The target is a bacterial DUF433 domain-containing protein.

Target sequence: MSRPPRILRKPGVCGGDACVRGTRIPVWTLVRMRQLGVPEAEILRSYPSLRAADLAHAWTYAEAHREQIEQAIRENEEDE

Starting nanobody, numbered sequentially along its chain: QLQLVESGGGLVQAGGSMRLSCAASRNLDLFSVGWHRQAPGKQRELVAKIEYALTYYADSVKGRFTISRDNTKNTVYLQMNSLKVEDTAVYYCAAERLGGRGDYWGQGTQVTVSS

This is the structural model for those sequences.
Amino acid sequence: MSRPPRILRKPGVCGGDACVRGTRIPVWTLVRMRQLGVPEAEILRSYPSLRAADLAHAWTYAEAHREQIEQAIRENEEDE
Amino acid sequence: QLQLVESGGGLVQAGGSMRLSCAASRNLDLFSVGWHRQAPGKQRELVAKIEYALTYYADSVKGRFTISRDNTKNTVYLQMNSLKVEDTAVYYCAAERLGGRGDYWGQGTQVTVSS
Repeated sequence: MSRPPRILRKPGVCGGDACVRGTRIPVWTLVRMRQLGVPEAEILRSYPSLRAADLAHAWTYAEAHREQIEQAIRENEEDE
Repeated sequence: QLQLVESGGGLVQAGGSMRLSCAASRNLDLFSVGWHRQAPGKQRELVAKIEYALTYYADSVKGRFTISRDNTKNTVYLQMNSLKVEDTAVYYCAAERLGGRGDYWGQGTQVTVSS
């Protein structure tokens, strides 16, 4: 049985950013938390809907789409 | 720009409960969000703060107040139980961006606890 991907990008969901399937949690937000030194355990506690496998998929996606993710982080900080 | 709007304040009898809401114009996941209060003639004090899954409470409210976040609504809540007259104050929602700059404040909502 084919499984849908864990990381999805849909218009109107998370502002069009890639996010964890079944949640509204953007991959770039998770990446930024890691950059700020937030341990994975604390990330998982912050989002009860996330599982460790979701983080692993988010990290793999971020490596494959580094420019996209870095751009999203920069845009969020520039909105300040 | 981040805009914050508090709601849920009002008059309540001592021993009662009340829930304050802080609705944000955007996602708050990368913000430290806190509730502050200022009673007449007193300095504003931090009451509760949420940052990721980490929470902080002032000793005067610990065990009675609970801060929580609903990511789907860009909203932070302060559940206040076992209210006392000394909890009477204007309550402000404030957000500070993590790893960056900027403080954002709401307009405040009055909470009045009568005996």

All structures and binding effects described here are computed, not measured.

## Trial 1: Position 30

Phenylalanine in place of Leu30, in the binder's CDR1, is expected to hurt relative to the starting design, the first incumbent. The leucine rests against the target's helical residues Trp28, Arg32 and Met33, whereas the variant cannot be placed on the target with confidence. Both side chains are hydrophobic, so the likely difficulty is the size and shape of the ring.

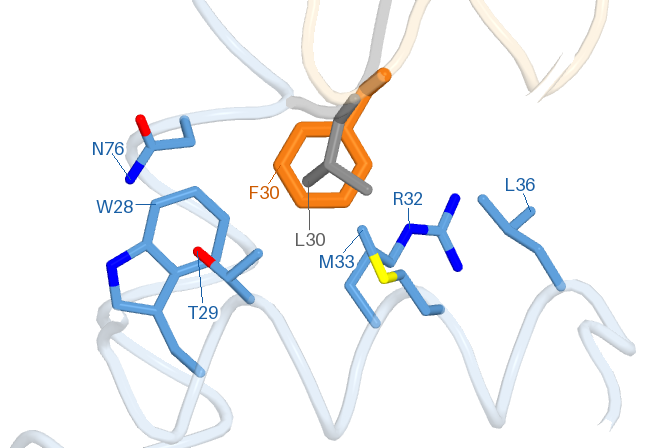
Phenylalanine in place of Leu30 near target Trp28, Arg32 and Met33, with the old side chain gray, the new one orange and target residues blue. Here and below, any dashes link polar atoms that lie close in one sampled model; a bond that most other predictions lack is treated as absent in the text.

## Trial 2: Positions 29 and 99

With arginine in place of Asp29 in CDR1 and alanine in place of Gly99 in CDR3, the design comes out behind in the prediction. Asp29 lies against target Tyr47 and hydrogen-bonds to it, while Gly99 only grazes target Leu36. No reliable binding geometry emerges for the variant. Losing the aspartate's hydrogen bond is a plausible cause, although the alanine may contribute.

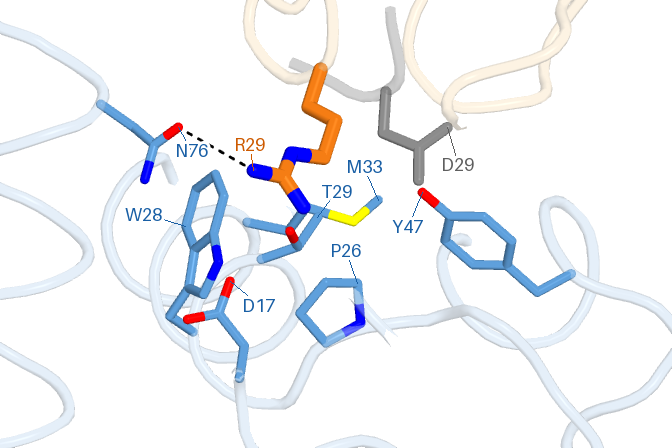
Arginine in place of Asp29, with target Trp28, Thr29 and Tyr47.

## Trial 3: Positions 29 and 30

Valine in place of Asp29 and tyrosine in place of Leu30 are together predicted to be damaging. The modelled complex becomes uncertain, and either substitution could be responsible. Valine's side chain cannot hydrogen-bond to target Tyr47, and tyrosine puts a bulky ring where leucine fits against target Trp28, Arg32 and Met33.

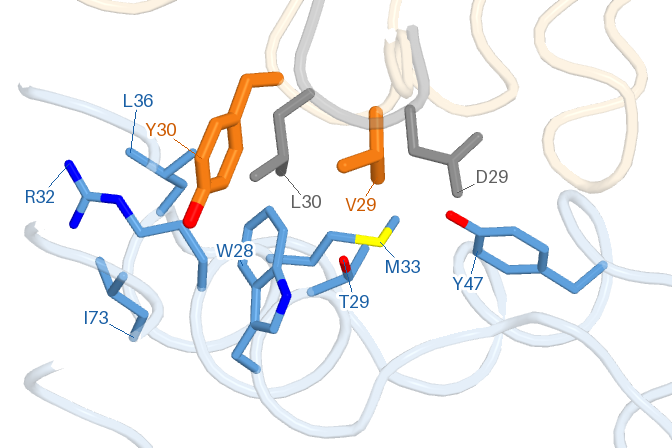
Tyrosine in place of Leu30 and valine in place of Asp29, with target Trp28, Arg32, Met33 and Tyr47.

## Trial 4: Positions 26 and 52

Asparagine in place of Arg26 in CDR1, paired with serine in place of Tyr52 in CDR2, is expected to hurt. Arg26 only brushes target Asn76, Asp79 and Glu80, but the Tyr52 ring covers target Met33 and Val38. The variant has no dependable pose to inspect, though serine is probably too small and polar to cover that hydrophobic pair.

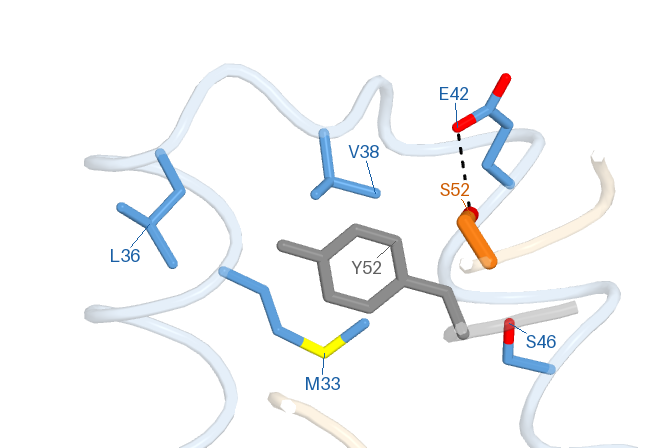
Serine in place of Tyr52, with target Met33, Leu36 and Val38.

## Trial 5: Positions 29, 30 and 52

This trial puts glutamate in place of Asp29, lysine in place of Leu30 and valine in place of Tyr52, and it comes out behind in the prediction. The original residues contact a stretch of target surface that includes Trp28, Met33, Val38 and Tyr47, and without them the binder's placement is unresolved. A longer acid, a positive charge near target Arg32 and a missing ring are all possible causes.

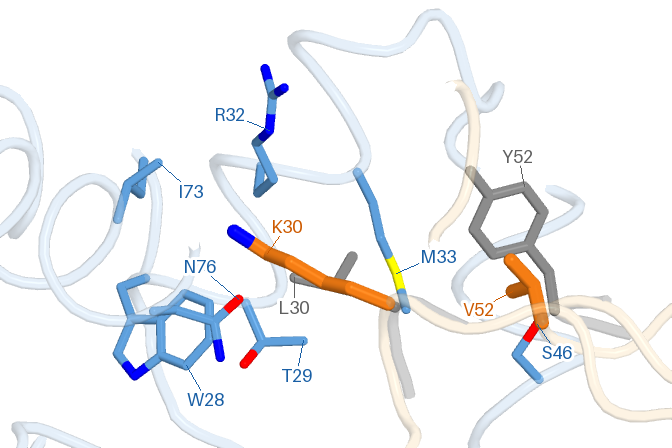
Lysine in place of Leu30 and valine in place of Tyr52, laid onto the earlier design's pose, with target Trp28, Arg32, Met33 and Ser46.

## Trial 6: Positions 26, 29 and 104

Lysine in place of Arg26, arginine in place of Asp29 and tryptophan in place of Tyr104 are predicted to be damaging as a set. No convincing complex forms in the model. Arg26 and CDR3's Tyr104 make only glancing contact with the target's C-terminal end, so suspicion falls mainly on removing Asp29, the partner of target Tyr47.

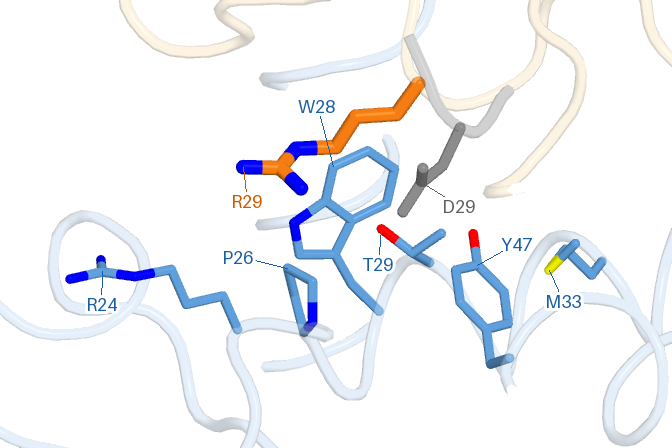
Arginine in place of Asp29, with target Arg24, Thr29 and Tyr47.

## Trial 7: Positions 26 and 52

Asparagine in place of Arg26 with histidine in place of Tyr52 is predicted to be tolerated, about level with the incumbent, which stays. Asn26 has no steady target contact and binder Ala53 stops packing against target Ser46, but His52 still covers target Met33 and Val38. This variant differs from that of trial 4 only at position 52, where histidine therefore fares better than serine, probably because it keeps a ring on the patch.

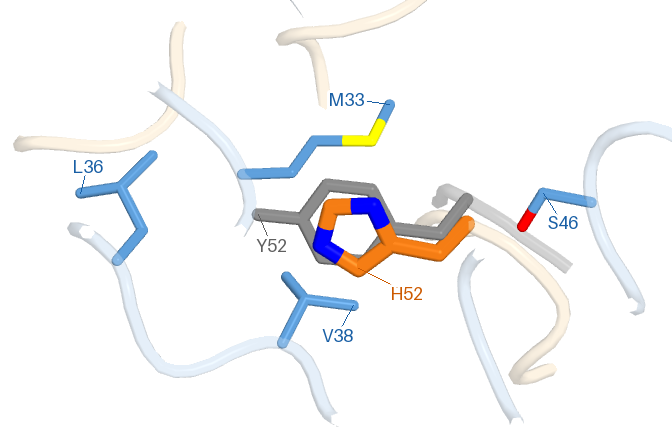
Histidine in place of Tyr52, with target Met33, Val38 and Ser46.

## Trial 8: Positions 52 and 54

With phenylalanine in place of Tyr52 and serine in place of Leu54, the design comes out far ahead in the prediction and becomes the incumbent. Phe52 keeps target Met33 and Val38 and also reaches target Glu42. Where Leu54 merely leans on that glutamate, Ser54 hydrogen-bonds to it through both backbone and side chain. New backbone hydrogen bonds also join binder Ala53 to Glu42 and binder Gly99 to target Arg32.

A small hydroxyl side chain suits a carboxylate better than leucine does, and it may let CDR2 settle closer to the helix. The two substitutions arrive together, however, so the credit belongs to the pair.

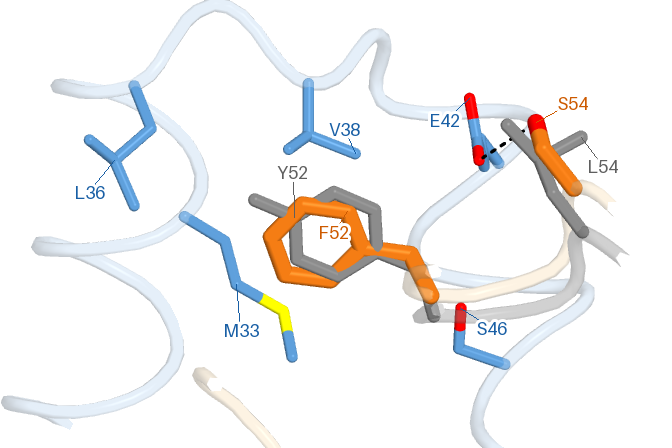
Phenylalanine in place of Tyr52 and serine in place of Leu54, with target Met33, Val38 and Glu42.

## Trial 9: Positions 53 and 97

Tyrosine in place of Ala53 and tyrosine in place of Arg97 are expected to hurt greatly. In the incumbent, Ala53 tucks against target Glu42 and Arg45, with backbone hydrogen bonds to Glu42 and Ser46, while CDR3's Arg97 hydrogen-bonds to target Asn76. The variant finds no trustworthy pose. A large ring may crowd CDR2 off the helix, and removing the arginine may loosen a separate anchor.

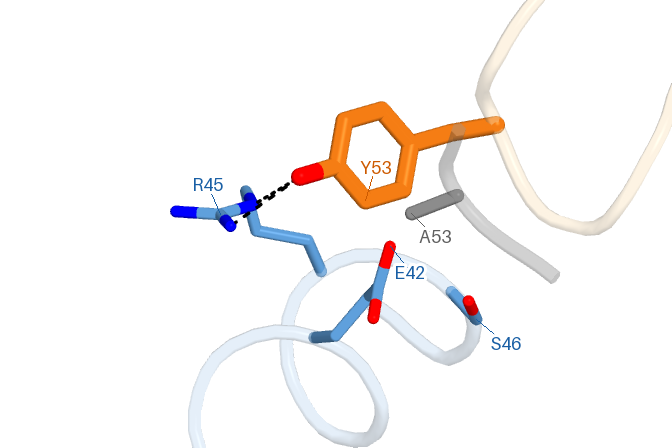
Tyrosine in place of Ala53, with target Glu42, Arg45 and Ser46.

## Trial 10: Positions 52 and 54

Tyrosine in place of Phe52, together with histidine in place of Ser54, comes out behind in the prediction. Tyr52 touches the same target residues as phenylalanine, and binder Tyr104 gains a hydrogen bond to target Glu80. His54 still hydrogen-bonds to target Glu42, but the backbone bond at this position disappears. That suggests a close approach matters, although a cost from the tyrosine's hydroxyl cannot be excluded.

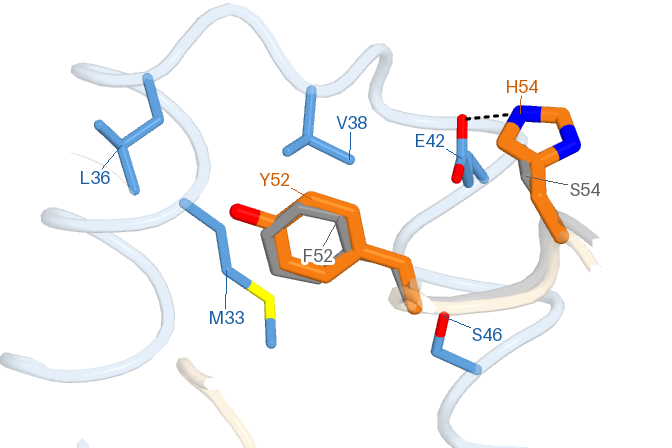
Tyrosine in place of Phe52 and histidine in place of Ser54, with target Met33, Val38 and Glu42.

## Trial 11: Positions 53 and 54

The combination of asparagine in place of Ala53 and alanine in place of Ser54 is predicted to be damaging. Asn53 touches target Arg45 and hydrogen-bonds to target Ser46, but binder positions 52, 53 and 54 all lose their steady contact with target Glu42. The loop's hold on that glutamate appears to be shared among neighbours, so a local change can release all of it.

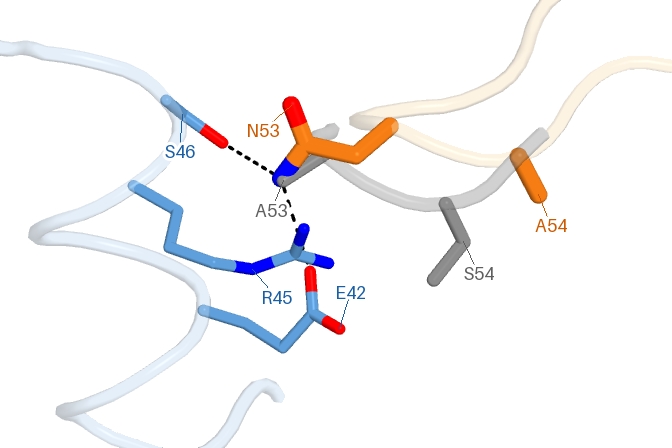
Asparagine in place of Ala53 and alanine in place of Ser54, with target Glu42, Arg45 and Ser46.

## Trial 12: Positions 30 and 54

Valine in place of Leu30 and threonine in place of Ser54 are expected to hurt. The incumbent's leucine spans target Trp28, Thr29, Arg32 and Met33, while the shorter valine reaches only Arg32, though binder Asp29 picks up Thr29. Thr54 keeps a hydrogen bond to target Glu42 but lacks the backbone one. Both substitutions are chemically conservative, yet each gives up contact.

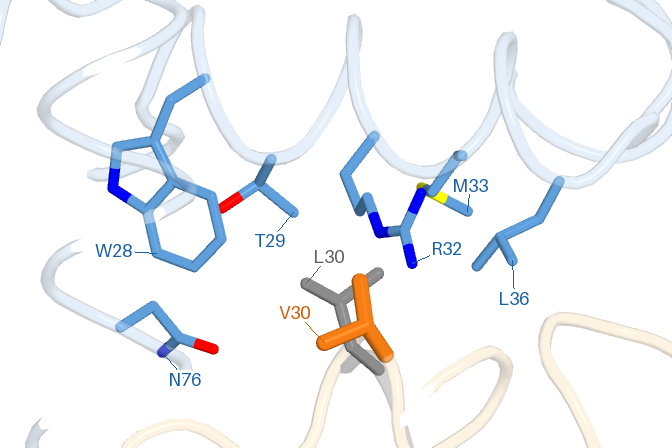
Valine in place of Leu30, with target Trp28, Thr29, Arg32 and Met33.

## Trial 13: Positions 51 and 99

With lysine in place of Glu51 and arginine in place of Gly99, the design comes out behind in the prediction. Position 51 in CDR2 hardly reaches target Glu42 with either side chain. Gly99's backbone hydrogen bond to target Arg32 gives way to a positive charge close to that arginine, and binder Arg97 loses a hydrogen bond to target Asn76. Repulsion in this particular arrangement may contribute, but the lysine's effect cannot be separated from it.

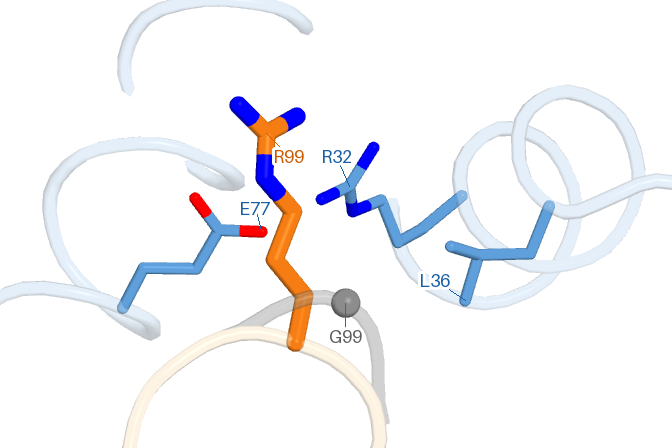
Arginine in place of Gly99, with target Arg32, Leu36 and Glu77.

## Trial 14: Positions 26, 30 and 98

Lysine in place of Arg26, serine in place of Leu30 and valine in place of Leu98 are predicted to be severely damaging. In the incumbent, Arg26 forms a salt bridge with target Asp79, Leu30 sits on the helix bearing target Trp28, and Leu98 skims target Leu36. The variant cannot be docked with confidence. Losing Leu30's hydrophobic bulk seems the likeliest cause, perhaps compounded by a disturbed salt bridge.

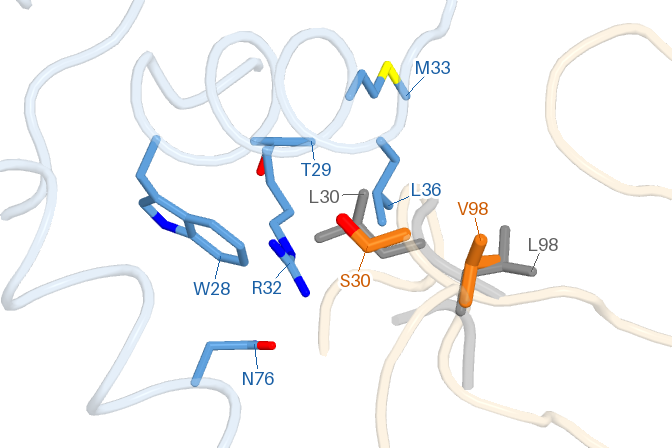
Serine in place of Leu30 and valine in place of Leu98, with target Trp28, Arg32, Met33 and Leu36.

## Trial 15: Positions 97 and 98

Aspartate in place of Arg97, along with tryptophan in place of Leu98, is expected to hurt badly. Arg97 hydrogen-bonds to both the backbone and side chain of target Asn76, whereas the variant's binding mode is uncertain. Aspartate is probably too short for those bonds, and it brings negative charge toward target Glu77, Asp79 and Glu80. Tryptophan may also be too bulky beside target Leu36.

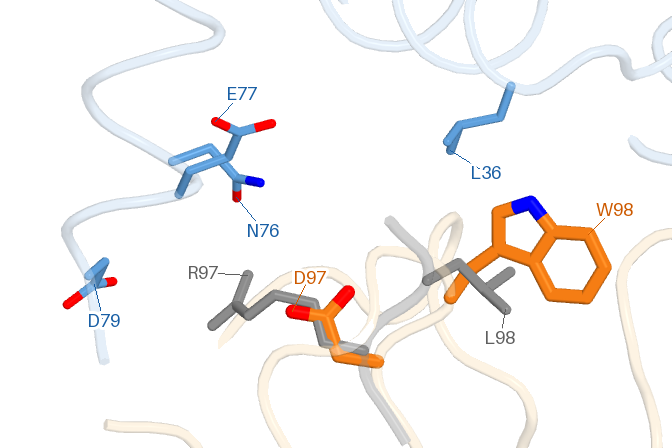
Aspartate in place of Arg97 and tryptophan in place of Leu98, with target Leu36, Asn76, Glu77 and Asp79.

## Trial 16: Positions 96, 98 and 99

Serine in place of Glu96, valine in place of Leu98 and arginine in place of Gly99 are predicted to be advantageous, and all three pass into the new incumbent. Position 96 has no steady target contact before or after. Val98 rests on target Leu36, which Leu98 only skims, and Arg99 packs there too, replacing the glycine's backbone bond to target Arg32.

Better coverage of Leu36, plausibly using the arginine's hydrocarbon stem, may explain the gain. The same arginine sits near a like charge in trial 13, so its value seems to depend on the accompanying residues.

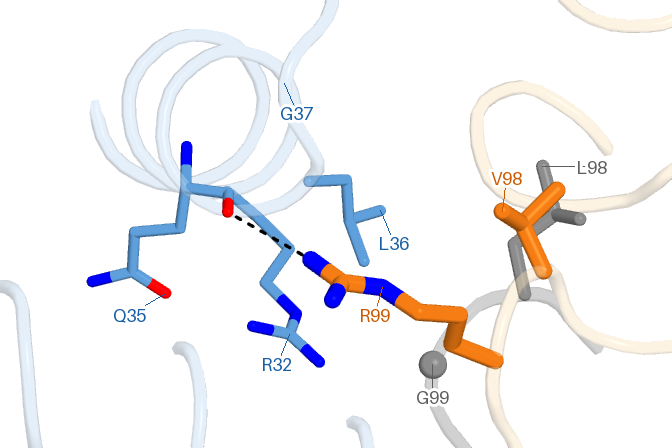
Arginine in place of Gly99 and valine in place of Leu98, with target Arg32, Gln35 and Leu36.

## Trial 17: Positions 97, 99 and 101

Lysine in place of each of Arg97, Arg99 and Arg101 is predicted to be tolerated, with no clear change, so the incumbent keeps its arginines. Lys97 retains only the hydrogen bond to the backbone of target Asn76, Lys99 still lies on target Leu36, and position 101 remains without a steady partner. Binder Gln1 gains a backbone hydrogen bond to target Glu80. Either long, positive side chain seems to serve here.

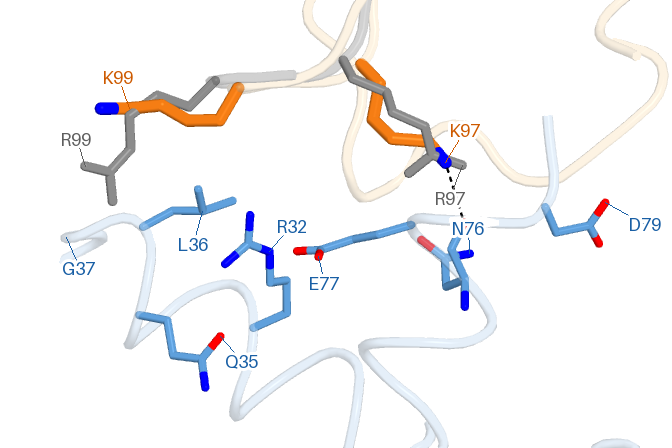
Lysine in place of Arg97 and of Arg99, with target Leu36, Asn76 and Glu77.

## Trial 18: Positions 29, 54 and 97

A design with serine in place of Asp29, leucine in place of Ser54 and threonine in place of Arg97 comes out far behind in the prediction. The replaced residues hydrogen-bond to target Tyr47, Glu42 and Asn76 respectively, and no credible pose remains without them. The size of the loss probably reflects disturbing a polar anchor in every CDR at once.

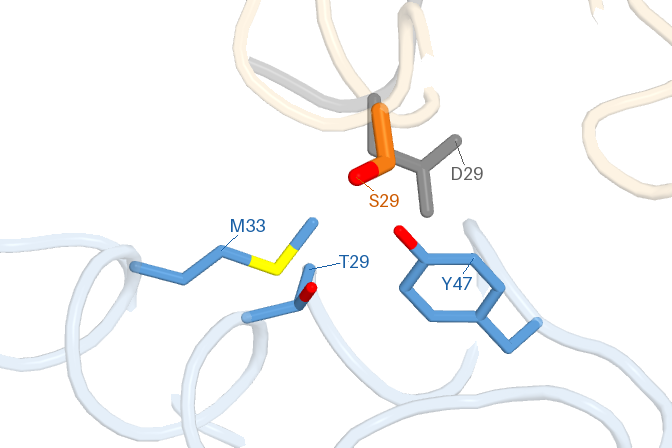
Serine in place of Asp29, with target Thr29, Met33 and Tyr47.

## Trial 19: Position 102

Arginine in place of Gly102, in CDR3, is expected to help and joins the incumbent. The glycine has no steady target contact, the arginine just reaches target Glu80, and binder Arg97 gains packing against target Glu77. This substitution stands alone and so earns the credit, but such light contact explains little. Longer-range attraction to the target's acidic tail is a reasonable inference.

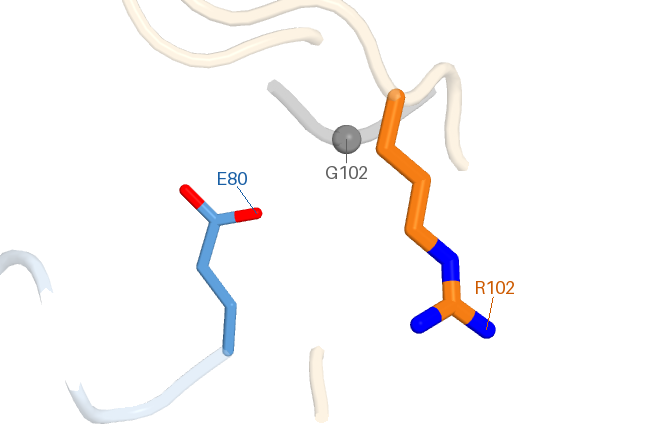
Arginine in place of Gly102, with target Glu80.

## The resulting design and what the target favors

The best design overall is that of trial 19: QLQLVESGGGLVQAGGSMRLSCAASRNLDLFSVGWHRQAPGKQRELVAKIEFASTYYADSVKGRFTISRDNTKNTVYLQMNSLKVEDTAVYYCAASRVRGRRDYWGQGTQVTVSS

It comes out far ahead of the starting nanobody in the prediction, with a confidently modelled interface. It carries Phe52 and Ser54 from trial 8, Ser96, Val98 and Arg99 from trial 16, and Arg102 from trial 19.

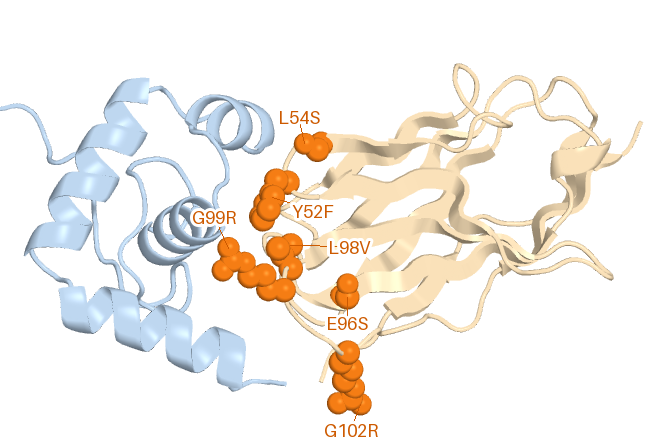
The whole final complex, with the target pale blue, the binder pale orange and side chains that differ from the start as orange spheres.

In CDR1, the predictions favor leucine at 30 against target Trp28, Thr29 and Arg32, and aspartate at 29 bonded to target Tyr47, which framework Asn71 also touches. Every variant altering 29 or 30 falls behind, although only phenylalanine at 30 is tested alone. Binder Arg26 adds a salt bridge to target Asp79.

In CDR2, they favor a ring at 52 over target Met33 and Val38, followed by small residues that let the backbone hydrogen-bond to target Glu42. Phenylalanine, alanine and serine at 52 to 54 are the best combination tried.

In CDR3, they favor a long, positive side chain at 97 for target Asn76, valine at 98 with arginine or lysine at 99 to cover target Leu36, and arginine at 102 near the acidic tail.

With the caution that most of the evidence comes from combined substitutions, the predictions argue against aromatic, shorter or polar residues at 30, removing the aspartate at 29 or the ring at 52, adding bulk at 53 or 54, and giving up the positive charge at 97.